How does a binder cover a greasy patch that is fringed with charge? On small ribosomal subunit protein bS6, the site in question offers leucine, valine and methionine on β-strands, with lysine and arginine among them and a loop and a charged helix alongside. A nanobody must bury the nonpolar surface without leaving polar groups short of partners.

Target: MTHYELLFVIKPTHTQEEIDAHIANVKASIEKDGGVIAATQNMGMRKLAYEVEKHNRGYYTAYYFTAKPATIIEVERLIRINESILKFMTVKYAKKKEIIAWETAVKRLNNPHSAKEEAVAPKVEVAPEATADSEA

Starting nanobody: EVQLVESGGGVVQPGRSLRLSCAASGFLFSLSFVHWVRQAPGKGLEWIGNIDINGNTNYNPSLKSLVTISRDDSTNTLYLQMNSLRAEDTAIYYCARGYDLLATEDFEYWGKGTLVTVSS

Structure prediction before any mutation:
Amino acid sequence: MTHYELLFVIKPTHTQEEIDAHIANVKASIEKDGGVIAATQNMGMRKLAYEVEKHNRGYYTAYYFTAKPATIIEVERLIRINESILKFMTVKYAKKKEIIAWETAVKRLNNPHSAKEEAVAPKVEVAPEATADSEA
Amino acid sequence: EVQLVESGGGVVQPGRSLRLSCAASGFLFSLSFVHWVRQAPGKGLEWIGNIDINGNTNYNPSLKSLVTISRDDSTNTLYLQMNSLRAEDTAIYYCARGYDLLATEDFEYWGKGTLVTVSS
Repeated sequence: MTHYELLFVIKPTHTQEEIDAHIANVKASIEKDGGVIAATQNMGMRKLAYEVEKHNRGYYTAYYFTAKPATIIEVERLIRINESILKFMTVKYAKKKEIIAWETAVKRLNNPHSAKEEAVAPKVEVAPEATADSEA
Repeated sequence: EVQLVESGGGVVQPGRSLRLSCAASGFLFSLSFVHWVRQAPGKGLEWIGNIDINGNTNYNPSLKSLVTISRDDSTNTLYLQMNSLRAEDTAIYYCARGYDLLATEDFEYWGKGTLVTVSS
């Protein structure tokens, strides 16, 4: 069994019910051959940095799971033929440090209170020098 | 602890090239999407581009011909090559970690930035 993260982005032109069905279908494809979902990251509808297939939004979901390599090959094949999915990305966690990071991410997603200790304060995202007219 | 540290900024004459570096630690750089973003004085954040775990790059279409992003996973370093710099390229340059295709407001970790000033 190998550690995976699968991120996928669903077209914004679907109803929430349709989006939920696509998410469930991806989960079922992982579990069909003995894959085990360890955590789910639901990010919801997000703006994209640029347009993809004339869409500027997409619905983001990630699964953290363990599966056989043959399972992920089949899952990716099913995703590629699914025209409702704009993009996907599979990350394989193989090395010891990688698996520890995978386990940390799973723990954080299943226990949101522990994730807050590293919360990024908004002090950087609003460009602290945006209103300054000096060079500094 | 997650850290992103930009370097290579400074004062540069118009028409010159500049290469910025971002040293990453505290996360799996080789398995992460990493981004360059800049902010000119008095302006909002402008996404420059990213590079995925396989080395494939995506660029802001307005900047595509002006910049090149690369990564070196052996040194956990992200690079931004900028060519033919102009005064309008004066900005604070940030590296950041976030999922592919997300708008910058959703990036989860940011560096402190490095200032590039293009001035004669």

All structures here are computer models, and all outcomes are predicted from them rather than measured. Numbering runs sequentially along each chain and follows no antibody scheme. Each variant is made from the best design so far, the incumbent. Mutated residues always belong to the binder, and the partners they touch belong to the target.

What follows from Leu28 to Glu, Ile53 to Gly, Leu102 to Phe and Phe107 to Leu? Leu28 rests on target Tyr93, Glu98 and Ala101, Ile53 on Met89, and Leu102 on Met43, Arg46 and Tyr60. Phe107 has no regular partner.

Prediction: The variant underperforms badly in silico and has no reliable pose. Placing an acid near target Glu98, removing a packing side chain and enlarging position 102 could each contribute.

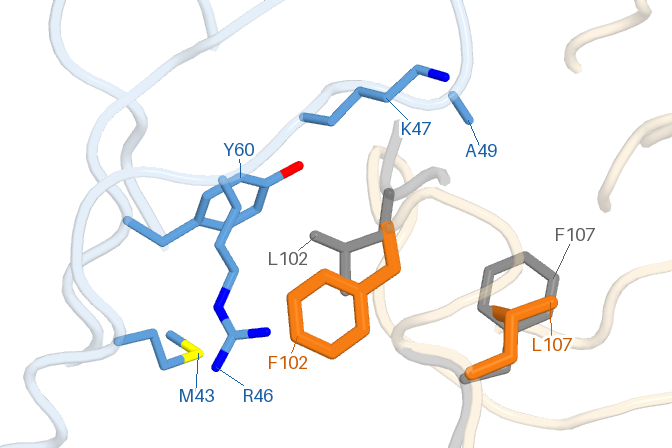
Leu102 to Phe and Phe107 to Leu with target Met43, Arg46 and Tyr60, showing old side chains in gray, new ones in orange and the target's in blue. Throughout, dashed lines are the polar contacts of just the one model drawn; the description keeps to bonds found in a majority of the models.

What about Leu101 to Phe with Phe107 to Asn, both in CDR3? Leu101 touches target Tyr50, Val52 and Lys87, and its backbone hydrogen-bonds to that of Ala49.

Prediction: This pair underperforms in silico, and its placement is uncertain. The ring may fit less well than leucine, or Phe107 may support the loop's shape.

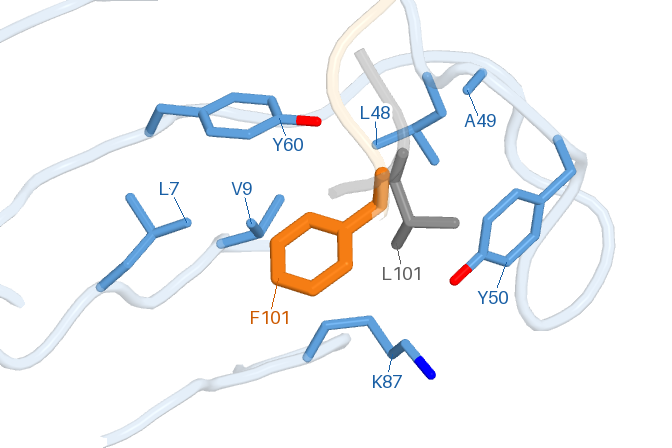
Leu101 to Phe with target Ala49, Tyr50 and Lys87.

How do Leu31 to Lys, Tyr99 to Ala and Leu102 to Trp fare? Leu31 meets target Val91, Tyr93 and Glu98. Tyr99 hydrogen-bonds to Gln41 and covers Leu7 and Met43, sharing the latter with Leu102.

Prediction: They underperform by a wide margin in silico, with no dependable pose. Lost nonpolar packing and crowding at 102 are plausible causes.

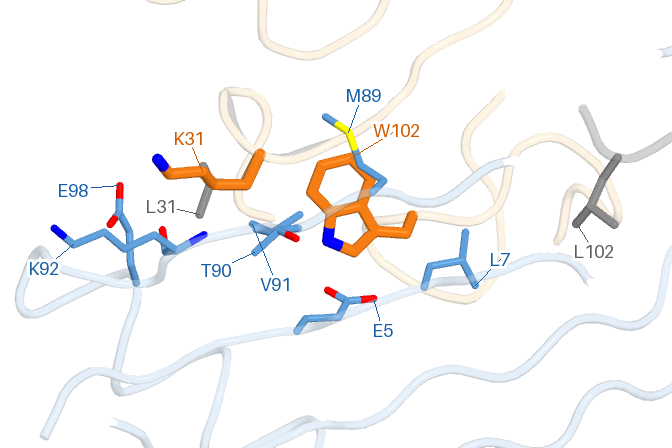
Leu102 to Trp and Leu31 to Lys, laid onto the incumbent's pose, with target Leu7, Val91 and Glu98.

What happens with Ile53 to Tyr, Asn58 to Arg and Ala103 to Gly? In CDR2, Ile53 touches target Met89 and Asn58 hydrogen-bonds to Tyr50. Ala103 lies against Lys47, backbone bonded to backbone.

Prediction: In silico, the variant underperforms. In a shifted pose, Tyr53 adds contact with target Val91 and a bond to the Thr90 backbone. However, Arg58 sits near the like charge of Lys87, and Gly103 keeps only its backbone bond. These costs may outweigh the gains.

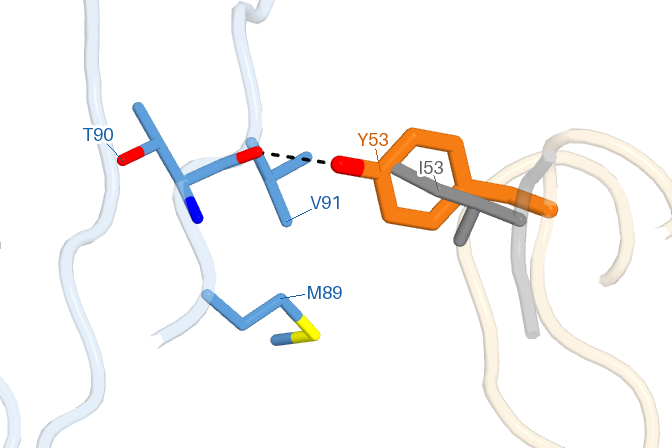
Ile53 to Tyr with target Met89, Thr90 and Val91.

What if the same positions, facing target Met89, Tyr50 and Lys47, take Ile53 to Val, Asn58 to Trp and Ala103 to Tyr, along with Tyr109 to Trp at a position without steady contact?

Prediction: The combination underperforms heavily in silico and cannot be placed with confidence. A ring at 103 may obstruct backbone pairing, though no mutation is isolated.

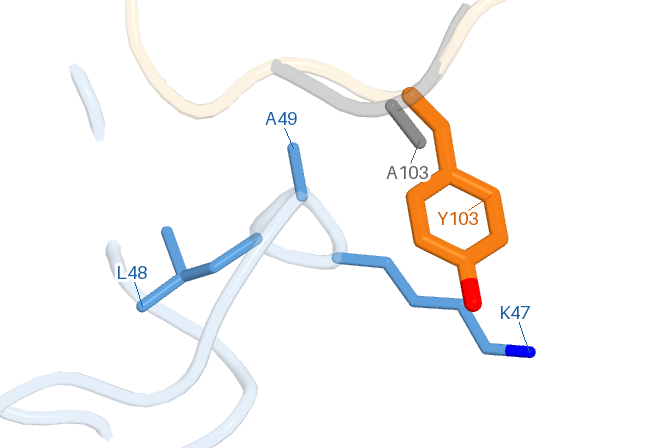
Ala103 to Tyr with target Lys47, Leu48 and Ala49.

How does CDR1 respond to Leu28 to Ile and Ser30 to Arg? Leu28 lies on target Tyr93, Glu98 and Ala101, while Ser30 has no lasting contact.

Prediction: This variant outperforms the incumbent in silico, and both mutations carry forward. The pose shifts, with Ile28 against Lys97 and Glu98 of the target helix. Arg30 forms a salt bridge with Glu98, which may more than offset its proximity to Lys95.

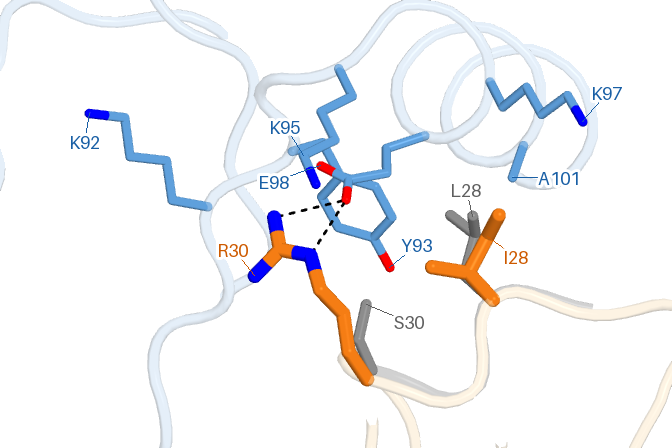
Leu28 to Ile and Ser30 to Arg with target Lys95, Lys97 and Glu98.

What comes of Leu102 to Tyr, Ala103 to Leu and Thr104 to Val? Leu102 contacts target Met43, Arg46 and Tyr60, Ala103 pairs with Lys47, and Thr104 has no steady partner.

Prediction: The result greatly underperforms in silico. The binder moves, Tyr102 gives up Arg46 and Tyr60 to Val104, and Leu103 loses the backbone bond. The larger side chains seem to push the loop out of register.

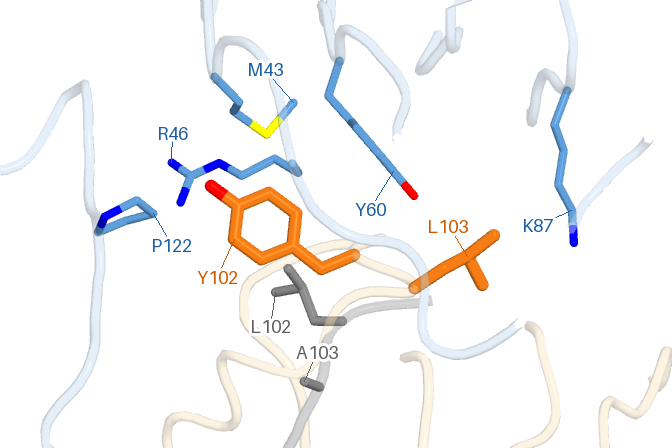
Leu102 to Tyr and Ala103 to Leu, with the old binder laid onto the new pose, near target Met43, Arg46 and Tyr60.

And Leu101 to Phe, Leu102 to Arg and Asp106 to Glu? Leu101 touches target Tyr50, Val52 and Lys87, while Leu102 leans on Arg46, the salt-bridge partner of Asp106.

Prediction: This set underperforms in silico. Glu106 keeps the bridge in a shifted pose, and Phe101 reaches target Leu7, Val9 and Tyr60. Arg102 loses Met43 and brings positive charge beside Arg46, a likely penalty.

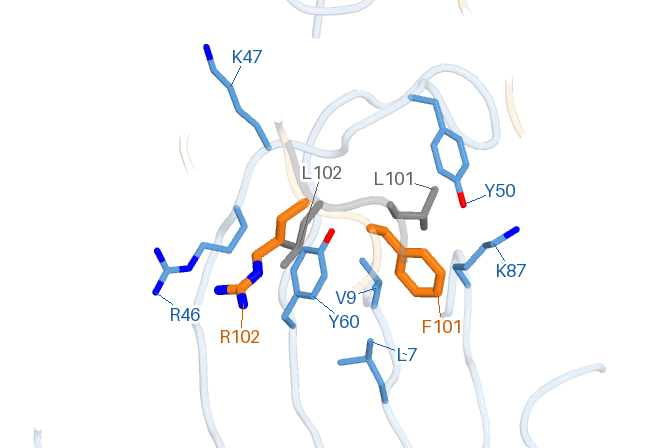
Leu101 to Phe and Leu102 to Arg with target Leu7, Arg46 and Tyr60.

What is the effect of Ile28 to Phe, Arg30 to Gly and Glu105 to Thr? Ile28 and Arg30 both engage target Glu98, and Glu105 only grazes Ala121 and Pro122.

Prediction: In silico the variant underperforms severely, yielding no trustworthy pose. Removal of the Arg30 salt bridge is one reasonable suspect.

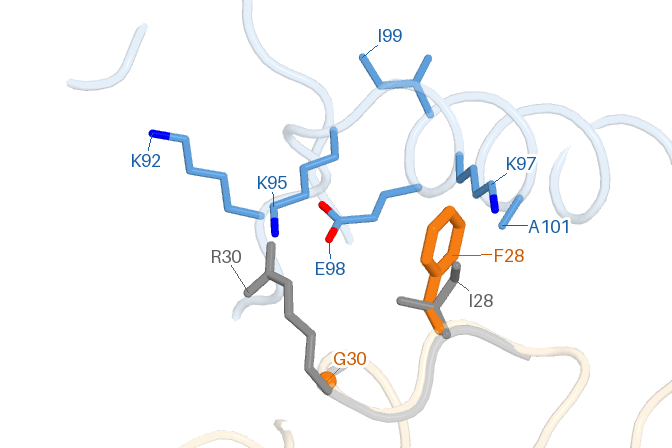
Ile28 to Phe and Arg30 to Gly, laid onto the incumbent's pose, with target Lys95, Lys97 and Glu98.

Where do Phe33 to Met, Ala103 to Ile, Asp106 to Tyr and Phe107 to Tyr lead? The old residues respectively touch target Met89, pair with Lys47, bridge to Arg46 and brush Pro122.

Prediction: They underperform by a long way in silico. Met33 retains Met89, but as the pose changes, Ile103 moves to Ala49 and Tyr106 to Lys123. Losing both the backbone bond and the salt bridge probably unseats CDR3.

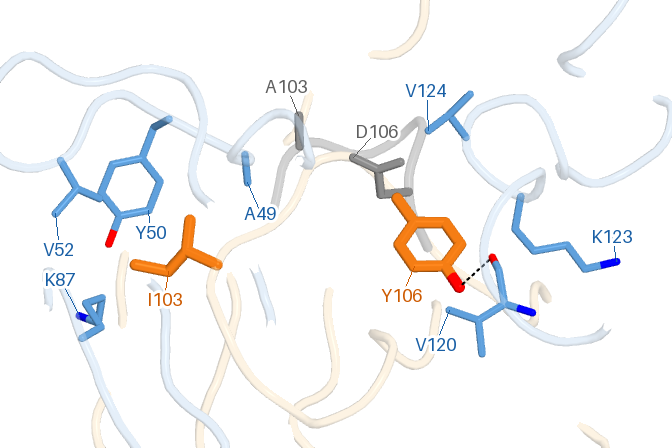
Ala103 to Ile and Asp106 to Tyr, with the old binder laid onto the new pose, near target Ala49 and Lys123.

How do Asn54 to Tyr, Ala103 to Ser, Thr104 to Val and Glu108 to Met compare? Asn54 hardly reaches target Met89, Ala103 pairs with Lys47, and the others lack steady contacts.

Prediction: Together they outperform the incumbent in silico, and all are kept. In an adjusted pose, Tyr54 lies on Met89 and bonds to the Thr90 backbone. Ser103 preserves the pairing and adds a hydroxyl bond to the Lys47 backbone. These are the likelier contributors, since Val104 and Met108 find no stable partners.

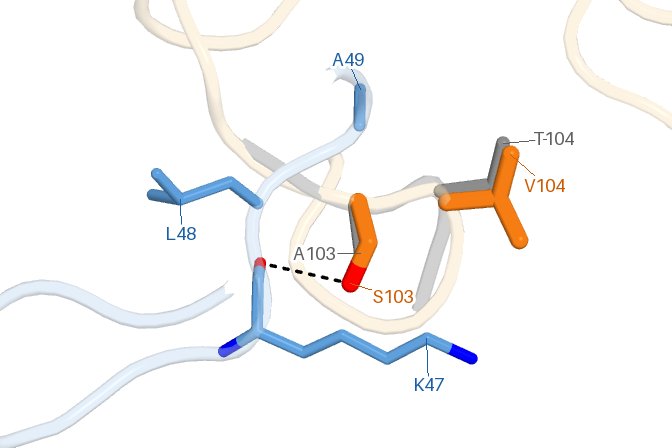
Ala103 to Ser and Thr104 to Val with target Lys47, Leu48 and Ala49.

What of Ile28 to Tyr with Ser103 to Ile? Ile28 rests on target Lys97 and Glu98, and Ser103 bonds to Lys47.

Prediction: The pair underperforms sharply in silico, and no clear pose emerges. Isoleucine at 103 removes the hydroxyl and probably crowds the target backbone, consistent with earlier bulky replacements there.

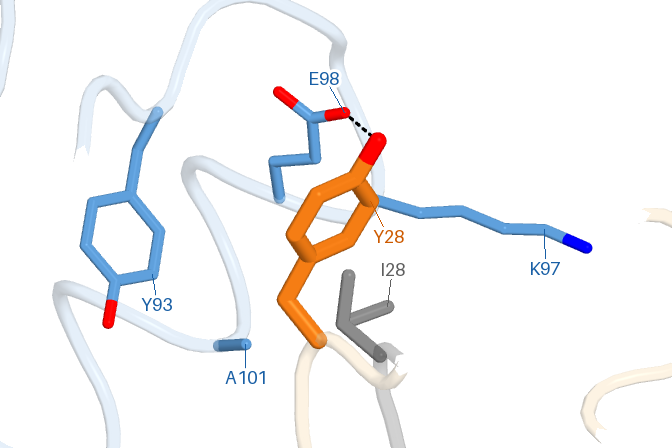
Ile28 to Tyr with target Tyr93, Lys97 and Glu98.

What results from Leu102 to Gly, Ser103 to Pro and Met108 to Glu? Leu102 covers target Met43, Arg46 and Tyr60, Ser103 pairs with Lys47, and Met108 has no regular contact.

Prediction: Here the variant greatly underperforms in silico. The pose shifts and Glu108 reaches target Ala121, but Gly102 retains only a backbone bond to Tyr60. Pro103 touches Arg46 and Lys47 yet has no amide hydrogen to donate. The lost packing and pairing likely both matter.

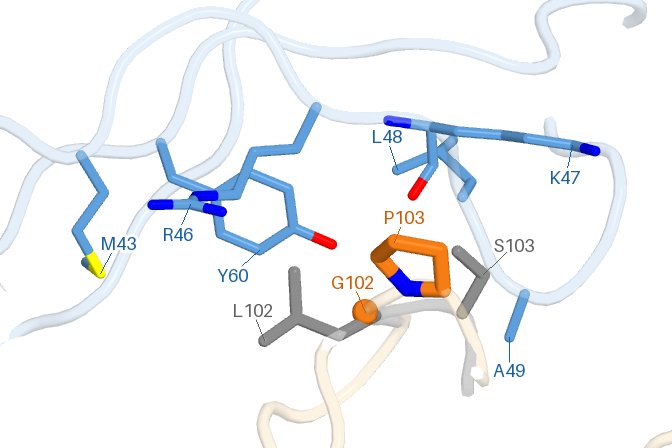
Leu102 to Gly and Ser103 to Pro with target Met43, Arg46, Lys47 and Tyr60.

How does the binder take Ile53 to Tyr, Tyr54 to Asp, Asn58 to Arg and Val104 to Ser? Ile53 and Tyr54 share target Met89, Asn58 bonds to Tyr50, and Val104 has no steady partner.

Prediction: It underperforms markedly in silico, with its position unresolved. The mutations at 53 and 58 appeared earlier in a milder loss, so swapping a ring for a charge beside Met89 may add to the damage.

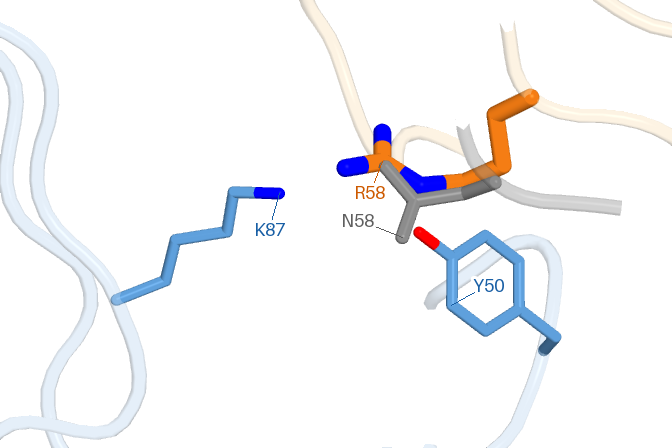
Asn58 to Arg with target Tyr50 and Lys87.

What follows from Ile28 to Trp, Asp100 to Trp and Leu101 to Val? Ile28 touches target Lys97 and Glu98. Asp100 bridges to Lys87 and hydrogen-bonds to Tyr50 and Tyr60, while Leu101 contacts those residues plus Val9 and Val52.

Prediction: The variant outperforms the incumbent by a wide margin in silico and replaces it. In the shifted pose, Trp100 spreads across target Leu7, Tyr60, Lys87, Phe88 and Met89. Val101 keeps the backbone bond to Ala49, and Trp28 adds a hydrogen bond to Glu98. Broad burial may be worth more than the lost salt bridge, with valine making room, but the contributions cannot be separated.

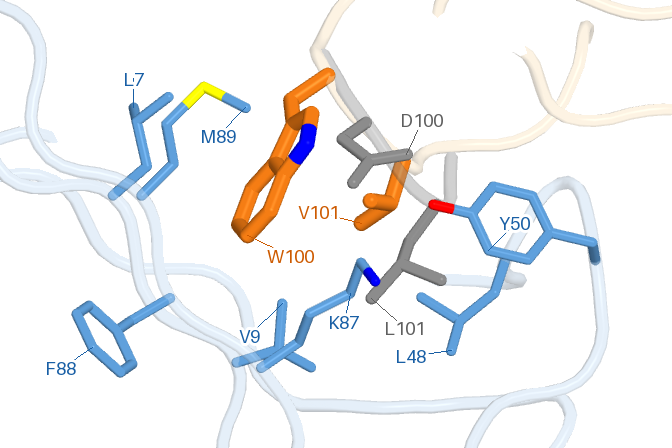
Leu101 to Val and Asp100 to Trp with target Leu7, Lys87, Phe88 and Met89.

What about Ile53 to Tyr, Trp100 to Asp, Val101 to Leu and Ser103 to Gly? Ile53 touches target Met89 and Val91, Trp100 covers the patch around Leu7, and Val101 and Ser103 pair with Ala49 and Lys47.

Prediction: In silico this variant underperforms heavily and lacks a credible pose. Giving up the tryptophan's packing is a likely cause, although Tyr53 and Gly103 also featured together in an earlier loss.

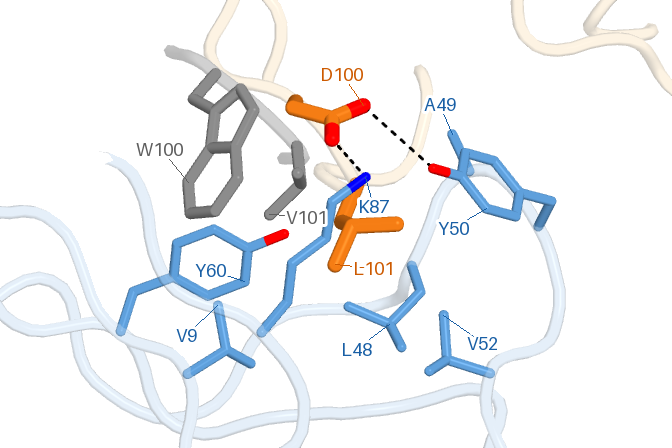
Val101 to Leu and Trp100 to Asp with target Tyr50, Tyr60 and Lys87.

How do Arg30 to Gly and Tyr99 to Arg fare? Arg30 bridges to target Glu98, and Tyr99 now lies on Met43 and Tyr60.

Prediction: They underperform severely in silico. Gly30 has no steady contact, while Arg99 bridges to target Glu5 and bonds to Gln41. The pose moves, taking binder Trp100 off target Tyr60. The new polar contacts apparently cannot repay the lost packing and the lost bridge to the helix.

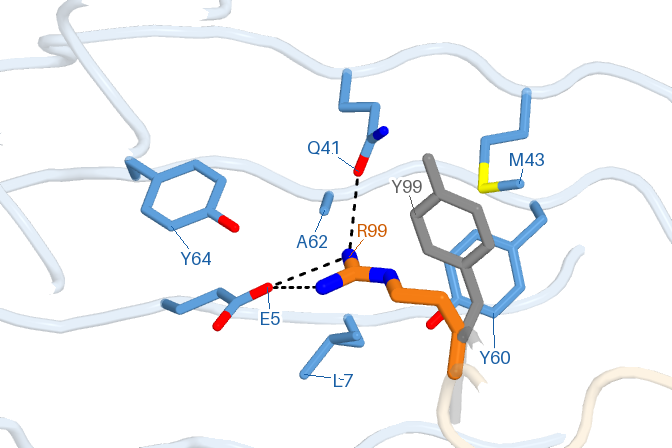
Tyr99 to Arg with target Glu5, Gln41, Met43 and Tyr60.

The best design overall is the variant that introduces Trp28, Trp100 and Val101, inheriting Arg30, Tyr54, Ser103, Val104 and Met108. It far outperforms the starting nanobody in silico, and its interface is modelled with confidence.

Final nanobody: EVQLVESGGGVVQPGRSLRLSCAASGFWFRLSFVHWVRQAPGKGLEWIGNIDIYGNTNYNPSLKSLVTISRDDSTNTLYLQMNSLRAEDTAIYYCARGYWVLSVEDFMYWGKGTLVTVSS

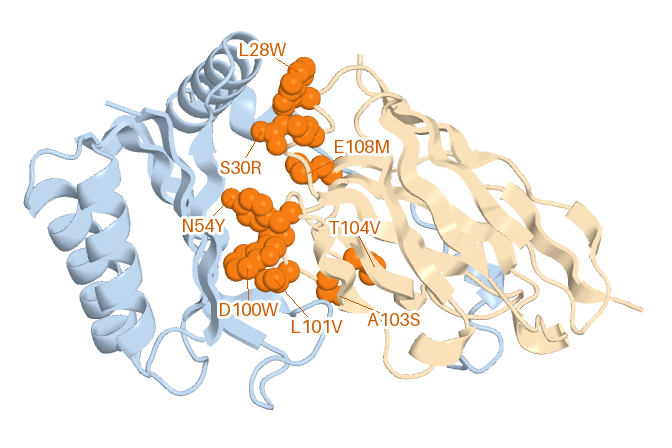
The final complex, with the target in pale blue, the binder in pale orange and side chains that differ from the start as orange spheres.

The predictions favor a binder whose CDR3 covers the target's strands with nonpolar side chains: Tyr99 and Leu102 on target Met43 and Tyr60, and a broad Trp100 beside a compact Val101. They also favor holding that loop through backbone bonds from positions 101 and 103 to target Ala49 and Lys47, with serine or alanine at 103 and an acid at 106 facing Arg46. Binder Leu31, Phe33, Ile53 and Tyr54 extend the cover over target Met89 and Val91, while Trp47 and Asn58 meet Tyr50. At the helix, Trp28 and Arg30 engage target Glu98.

Because the mutations come in groups, these preferences remain inferences. The predictions disfavor variants with bulk, proline or glycine at 103, with rings, arginine or glycine replacing Leu102, with arginine at 58 near target Lys87, or with Arg30 or Tyr99 removed.